Editing an antibody against a bacterial XRE family transcriptional regulator

A histidine sits on a helix of this bacterial XRE family transcriptional regulator, with an aspartate just before it and several arginines following. The binder facing this patch is an antibody Fv.

Target sequence: MSTSKRPWWDWVQKHLDDHNLLAADMVKRCSFDHARVSRWREGVNASVPHSKEVAEFFGMDVREGLIAAGYLTREESGLAEGSQAAKPRRLHVADLTDEELVDELARRLASRT

Starting design: VH: EVQLQQSGAELVKPGASVKLSCTASGFSFSQIAFHWVKQRPEKGLEWIGRIVLAYGDTKYDPKFQDKATITADTSSNTAYLQLSSLTSEDTAVYYCAGSGEEDDDYWGQGTTLTVSS VL: DIQMTQSPASLSASVGETVTITCRASGNIDGDFAWYQQKQGKSPQLLVYNSKRLDDGVPSRFSGSGSGTQYSLKINSLQPEDFGSYYCQHHYDSPRTFGGGTKLEIK

The two are predicted to dock like this:
């Protein structure tokens, strides 16, 4: 019998990939740092606060993060089966500091080449 | 064998600013993070903040947000700590510490800052 | 912010004794936790990471334990080179915070 050995990280990685984002993009906007992400990559599930924060980063209902981290089943959550994820939250100019805006523009220009 | 070399001791007057540096060598990874740590005489260690060299992103302890500015220069593998509006409370040894991909930890030798009128 | 409460603040012990230093986090840090040793006049050095893994070259008489919010460093059979200051630190969330330190002195 085979199950995912890191269900939380696999869920996070999928959504990063789907939105063409790096783990560093997530770390920049969230309370945790790269060391905690490394623990997730090793198969540790997120805490309740971190699972909600990551769901919010993806623009999703926080219950999606709780399900992914193993705190709820989908049935317990009240979410519809296969509930549609919100559109990825786009970085808005109003959401960025001046330094963050410059960094984001530089990253986008580098990716064009 | 990562090595961190910090700039020399500083003696400055209250109200001035200072910029301390920390240069890393001997690392083979692109994502070294530089942490700055303050230690006053007979006090413990205080984490100020950190910068990830490759990305330039920073995080700070809120109590240092109006005191400290952390920057980096990727071409010289150097992180900087700028301290503004210096007071006697800023007299301390300042350490840089580097971390790699996992829990690797490397420390510079420390820079003594003395703020004296 | 997560605060680290380290105890005791100072400790006197003889060579050969066993001592324990503790840290309590104000919130769950899930083992994102390290112990540092600082000898007089030197930079801190990593001793234990991920709450219980010894850094390279650290003698096996050191051991870290704990989970959740409660963590301990045990030093069996103290040696002369073990005297100095010890600090805990979490890296679970920003800001990372250190405990207040424990000064371990020879009796």
């Amino acid at each position: 019998m085979s199950t995912s050995k890191r269900p939380w990280w696999d869920w996070v990685q999928k959504h990063l990939d789907d939105h063409n984002l790096l783990a560093a993009d997530m770390v920049k906007r969230c309370s945790f740092d790269h060391a905690r992400v490394s623990r997730w990559r090793e198969g540790v599930n997120a805490s309740v606060p971190h699972s909600k924060e990551v769901a919010e980063f993806f623009g999703m209902d926080v219950r999606e993060g709780l399900i992914a981290a193993g705190y709820l089943t989908r049935e317990e959550s009240g979410l519809a089966e296969g509930s549609q994820a919100a559109k990825p939250r786009r970085l808005h100019v109003a959401d960025l500091t001046d330094e963050e805006l410059v960094d984001e523009l530089a990253r986008r220009l580098a990716s064009r080449t | 064998e990562v090595q961190l070399q910090q700039s020399g001791a500083e003696l400055v007057k209250p109200g001035a600013s200072v910029k301390l540096s920390c240069t890393a060598s001997g690392f083979s990874f692109s994502q070294i993070a530089f942490h700055w740590v303050k230690q006053r005489p007979e006090k413990g260690l205080e984490w100020i903040g950190r910068i990830v060299l490759a990305y330039g992103d920073t995080k700070y302890d809120p109590k240092f947000q109006d005191k400290a500015t952390i920057t980096a220069d990727t071409s010289s593998n150097t992180a900087y700590l700028q301290l503004s509006s210096l007071t006697s409370e800023d007299t301390a040894v300042y350490y840089c510490a580097g971390s790699g991909e996992e829990d690797d930890d490397y420390w510079g030798q420390g820079t003594t800052l003395t703020v004296s009128s | 912010d997560i605060q680290m409460t380290q105890s005791p603040a100072s400790l006197s012990a003889s060579v050969g004794e066993t001592v324990t230093i503790t840290c309590r986090a104000s919130g769950n840090i899930d083992g994102d936790f390290a112990w540092y040793q600082q000898k007089q006049g030197k930079s801190p050095q990593l001793l234990v990471y991920n709450s219980k893994r010894l850094d390279d070259g650290v003698p096996s008489r050191f051991s870290g334990s704990g989970s959740g919010t409660q963590y301990s460093l045990k030093i069996n059979s103290l040696q002369p080179e073990d005297f100095g200051s010890y600090y805990c630190q979490h890296h679970y969330d920003s800001p990372r915070t250190f405990g207040g330190g424990t000064k371990l002195e020879i009796k």

All structures and binding effects here come from computation rather than experiment. Numbering is sequential along each chain. Binder residues carry VH or VL, and residues without a chain label belong to the target. Each candidate is built from and compared with the reference, the best design so far, which is initially the starting design.

Problem: What does VH A33Y, in CDR-H1, do?

Solution: Computed binding goes up. The alanine has no stable contact with the target, whereas the tyrosine rests against His34, probably because its ring spans a gap that a methyl group cannot. VH Tyr55 also gains contact with Leu22, and VH Asp57 forms a salt bridge with Lys28. This candidate becomes the reference.

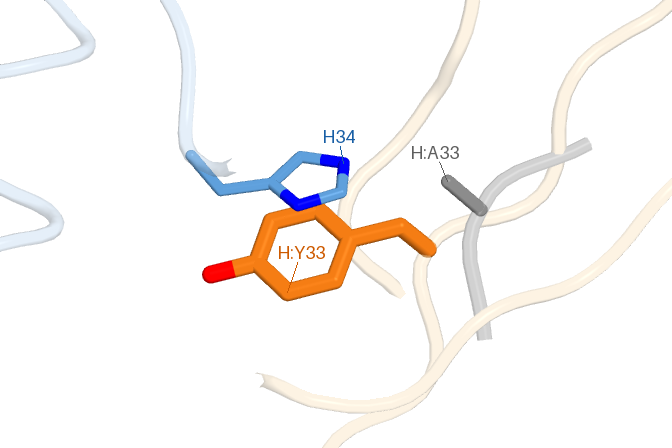
VH A33Y beside His34, with the old side chain gray, the new one orange and the target blue. Dashes in these pictures mark polar contacts in a single prediction; the text counts only contacts that most of the models share.

Problem: How does VL S94K, in CDR-L3, fare?

Solution: It scores far below the reference. The serine makes a backbone-to-backbone hydrogen bond with Ser31, and with lysine the complex cannot be modelled reliably. A long, charged side chain may fit poorly where the backbones meet.

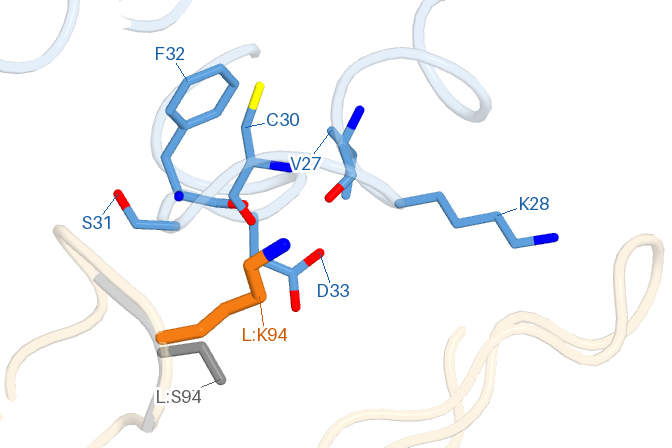
VL S94K overlaid on the reference pose, near Ser31, Phe32 and Asp33.

Problem: What follows from VH S99D/VL G31D, in CDR-H3 and CDR-L1?

Solution: Computed binding goes up sharply. VH Ser99 only grazes His34, while the aspartate hydrogen-bonds to it, a natural pairing of carboxylate and imidazole. The VL edit gives up a backbone hydrogen bond to Arg39. Elsewhere, VL Tyr92 gains a backbone bond with Asp33, and VL Arg96 replaces VH Arg50 as that aspartate's salt-bridge partner. The His34 bond plausibly helps, but neither edit is tested alone. Both pass into the new reference.

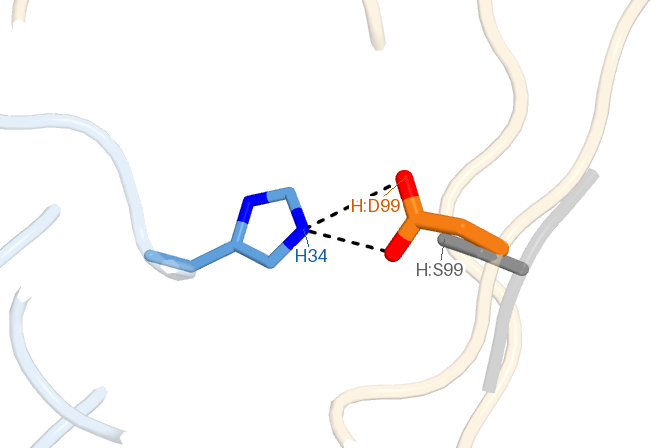
VH S99D beside His34, with the earlier binder overlaid on the new pose.

Problem: Where does VH Y33L land?

Solution: It comes out far behind in the prediction. The tyrosine lies against His34, and the leucine candidate has no dependable placement. Leucine is hydrophobic too, but may lack the reach and flat face that suit a histidine ring.

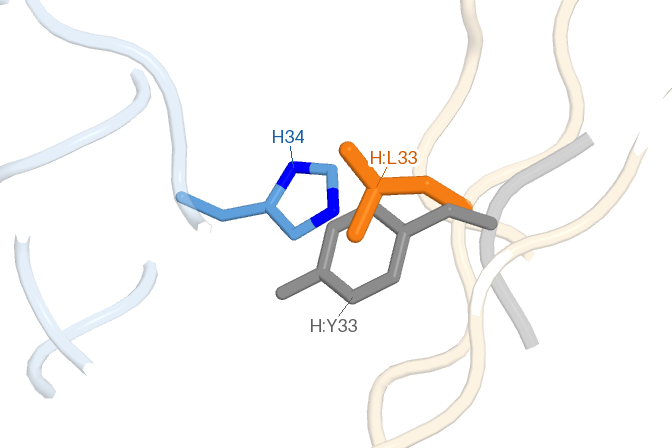
VH Y33L overlaid on the reference pose, beside His34.

Problem: What about VH Y33F/VL D32N, in CDR-H1 and CDR-L1?

Solution: Computed binding goes down steeply, and the docking is uncertain. Phenylalanine retains the ring that meets His34 but lacks the hydroxyl. Asparagine removes the charge with which VL Asp32 pairs with Arg36. Either loss could be responsible.

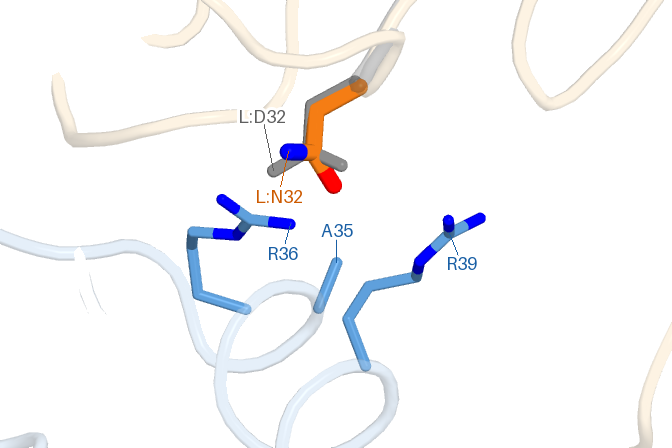
VL D32N overlaid on the reference pose, near Ala35, Arg36 and Arg39.

Problem: How does VL R96N, in CDR-L3, compare?

Solution: It scores far below the reference. The arginine forms a salt bridge with Asp33, while the short, neutral asparagine makes no lasting contact. VH Arg50 takes over Asp33, but VH Tyr55 loses Leu22, and VH Glu101 loses Ser38 and Arg41. The cost may lie in this wider rearrangement.

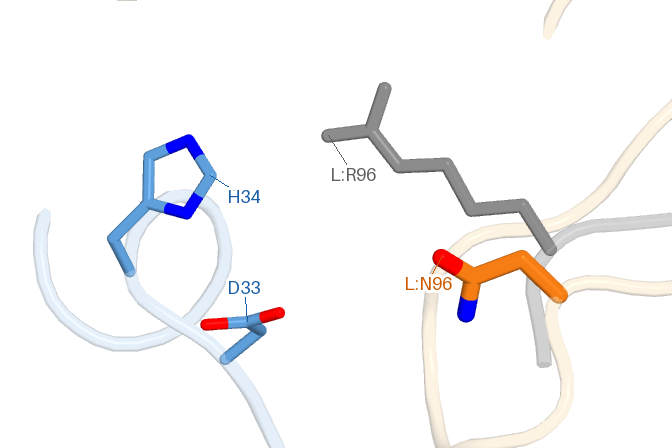
VL R96N near Asp33 and His34.

Problem: What is the effect of VH D57S/VL R96F, in CDR-H2 and CDR-L3?

Solution: The candidate falls far behind in the prediction. The edits remove the charges behind VH Asp57's salt bridges to Lys28 and Arg107 and VL Arg96's to Asp33. No trustworthy structure emerges, and the effects of the edits cannot be separated.

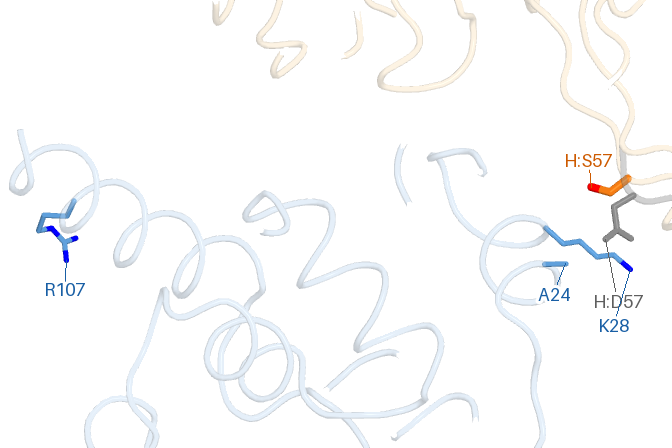
VH D57S near Ala24, Lys28 and Arg107.

Problem: What happens with VL R96E?

Solution: Computed binding goes down a long way. Glutamate puts a negative charge close to Asp33, where arginine offers a positive one, so repulsion is a likely cause. VH Arg50 again picks up Asp33, but VH contacts with Leu22 and Phe32 disappear, as does the salt bridge to Lys28.

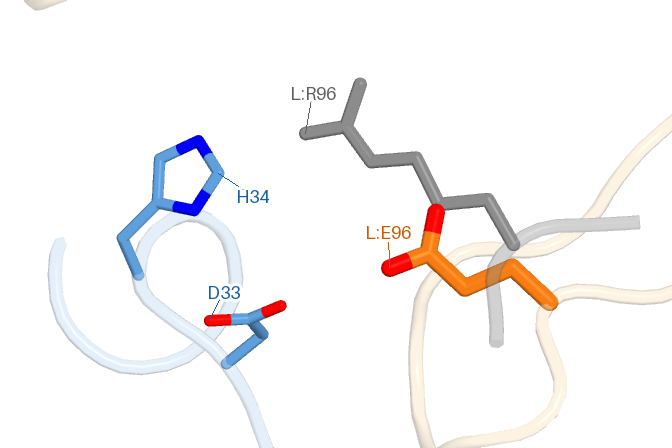
VL R96E near Asp33 and His34.

Problem: How does VL D93H, in CDR-L3, score?

Solution: It scores far below the reference. The aspartate touches Ser31 and hydrogen-bonds to His50. The new histidine touches Ser31 and Phe32 but lacks that bond, and VH Lys59 loses part of its hold on Val27 and its bond to Phe32. Added bulk seems a poor substitute for a well-placed hydrogen-bond acceptor.

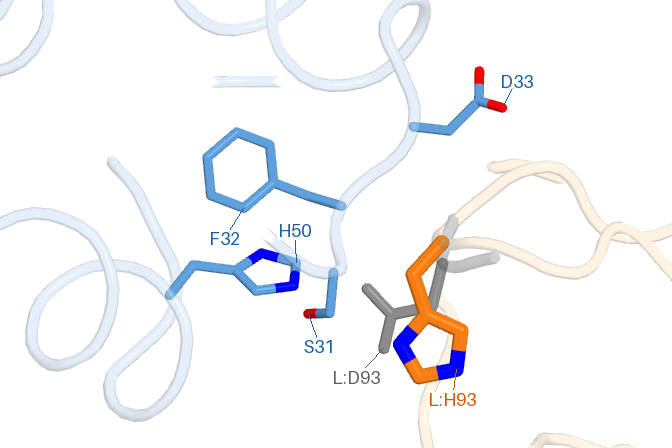
VL D93H among Ser31, Phe32, Asp33 and His50.

Problem: What does VH K59L/VL S94L do in CDR-H2 and CDR-L3?

Solution: Computed binding goes down sharply. VH Lys59 donates hydrogen bonds to the backbone of Val27, Cys30 and Phe32, which a leucine side chain cannot do. VL Leu94 keeps the backbone bond with Ser31 and adds contact with Asp33, while VH Gly100 gains a bond to His34. The missing lysine looks the likelier cause, though it is not isolated.

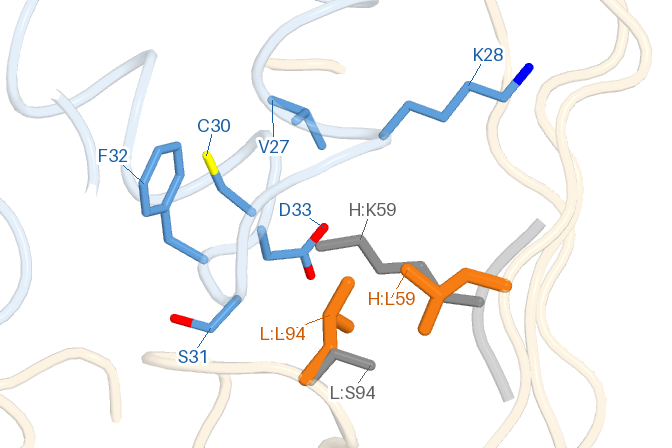
VH K59L/VL S94L near Val27, Cys30, Ser31, Phe32 and Asp33.

Problem: Where does VL Y92E, in CDR-L3, come out?

Solution: It comes out far behind in the prediction. The tyrosine nestles against Arg36 and His50, hydrogen-bonds to Ser47 and pairs its backbone with that of Asp33. Glutamate might be expected to suit Arg36, yet no reliable complex results. The ring's shape probably matters more here than an extra charge.

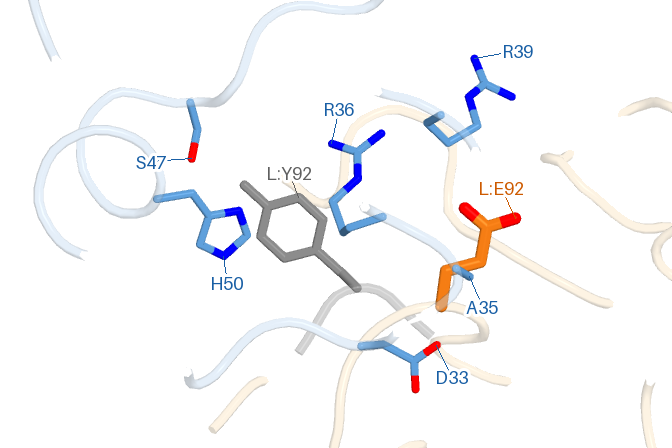
VL Y92E overlaid on the reference pose, near Asp33, Arg36, Ser47 and His50.

Problem: How does VH I32L/VL H91Y, in CDR-H1 and CDR-L3, compare?

Solution: It scores about level with the reference, which is retained. Neither side chain at VH position 32 engages the target steadily, and VL Tyr91 meets Ala35 as the histidine does. Asp33 loses its bond with VL Tyr92 and switches from VL Arg96 to VH Arg50. This suggests that the lost salt bridge alone does not explain the earlier results at VL position 96.

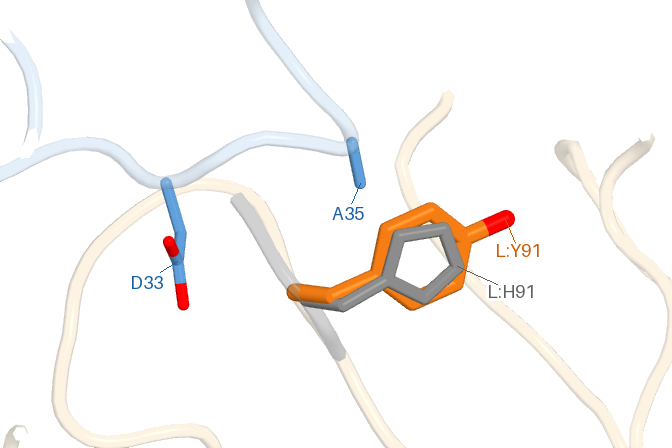
VL H91Y near Asp33 and Ala35.

Problem: What follows from VL D93L?

Solution: Computed binding goes down greatly. Leucine keeps the contact with Ser31 but cannot hydrogen-bond to His50, and VH Asp57 and VH Lys59 lose interactions as well. Like the histidine tried here, it points to the value of aspartate's polar bond.

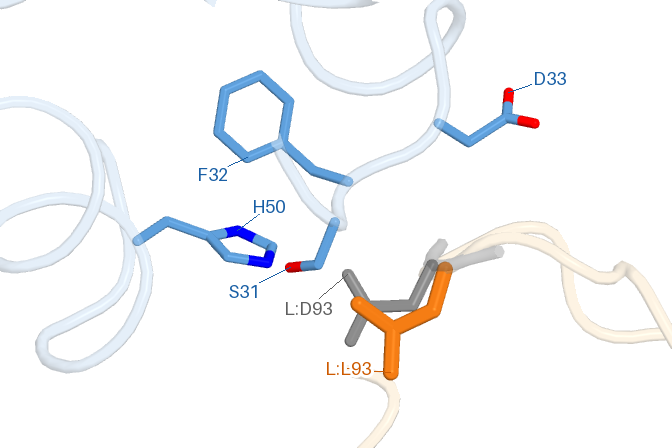
VL D93L among Ser31, Phe32, Asp33 and His50.

Problem: How does VH Y55N/VH E101K, in CDR-H2 and CDR-H3, fare?

Solution: It scores far below the reference. VH Tyr55 lies against Leu22, Ala24 and Arg107, while VH Glu101 has a backbone hydrogen bond with Ser38 and a salt bridge with Arg41. Neither replacement holds a contact. Asparagine is probably too small and lysine ill-suited to a basic neighbor, but their shares of the loss are unknown.

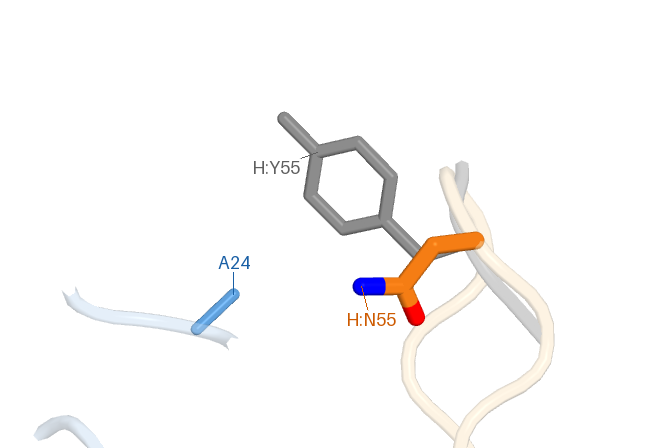
VH Y55N beside Ala24, with the earlier binder overlaid on the new pose.

Problem: What does VL S94E do?

Solution: It ends up far behind in the prediction, without a credible docked structure. Serine's bond with Ser31 uses only backbone atoms, so that contact does not explain the result. Since lysine fares similarly, length or charge of either sign may be the difficulty.

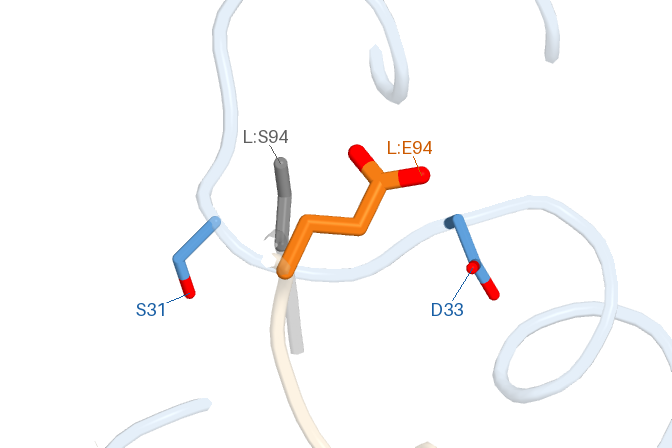
VL S94E overlaid on the reference pose, near Ser31 and Asp33.

The best design overall carries VH A33Y/VH S99D/VL G31D. Its computed binding is far above that of the starting design, and its interface is confidently modelled.

Final design: VH: EVQLQQSGAELVKPGASVKLSCTASGFSFSQIYFHWVKQRPEKGLEWIGRIVLAYGDTKYDPKFQDKATITADTSSNTAYLQLSSLTSEDTAVYYCAGDGEEDDDYWGQGTTLTVSS VL: DIQMTQSPASLSASVGETVTITCRASGNIDDDFAWYQQKQGKSPQLLVYNSKRLDDGVPSRFSGSGSGTQYSLKINSLQPEDFGSYYCQHHYDSPRTFGGGTKLEIK

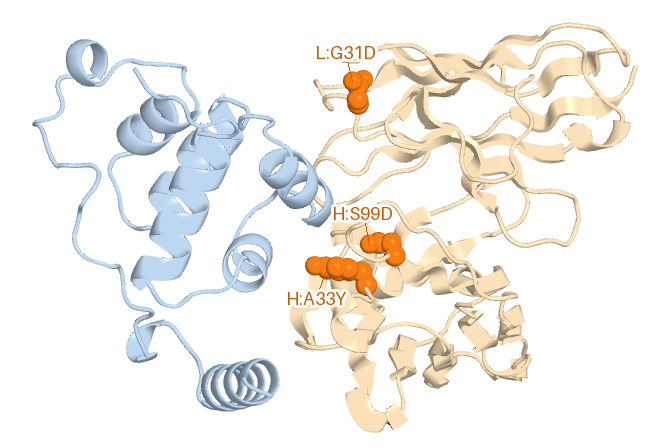
The final complex, with the target pale blue, the binder pale orange and side chains that differ from the start as orange spheres.

The predictions favor a binder that meets His34 with a tyrosine at VH 33 and, judging from a paired edit, an aspartate at VH 99. In CDR-L3, they favor VL Tyr92 against Arg36 and His50, VL Asp93 bonding to His50, a small serine at VL 94 and arginine at VL 96 near Asp33. VL 91 appears to accept histidine or tyrosine.

Contacts and paired edits also support an aromatic ring at VH 55, lysine at VH 59 for the target's backbone, and acids facing its basic residues: VH Asp57 for Lys28 and Arg107, VH Glu101 for Arg41, and VL Asp32 for Arg36, alongside the untested VL Asp30. The predictions argue against an acid at VL 96, long charged side chains at VL 94, replacing interface tyrosines with nonaromatic residues, and trading hydrogen-bonding side chains for hydrophobic ones.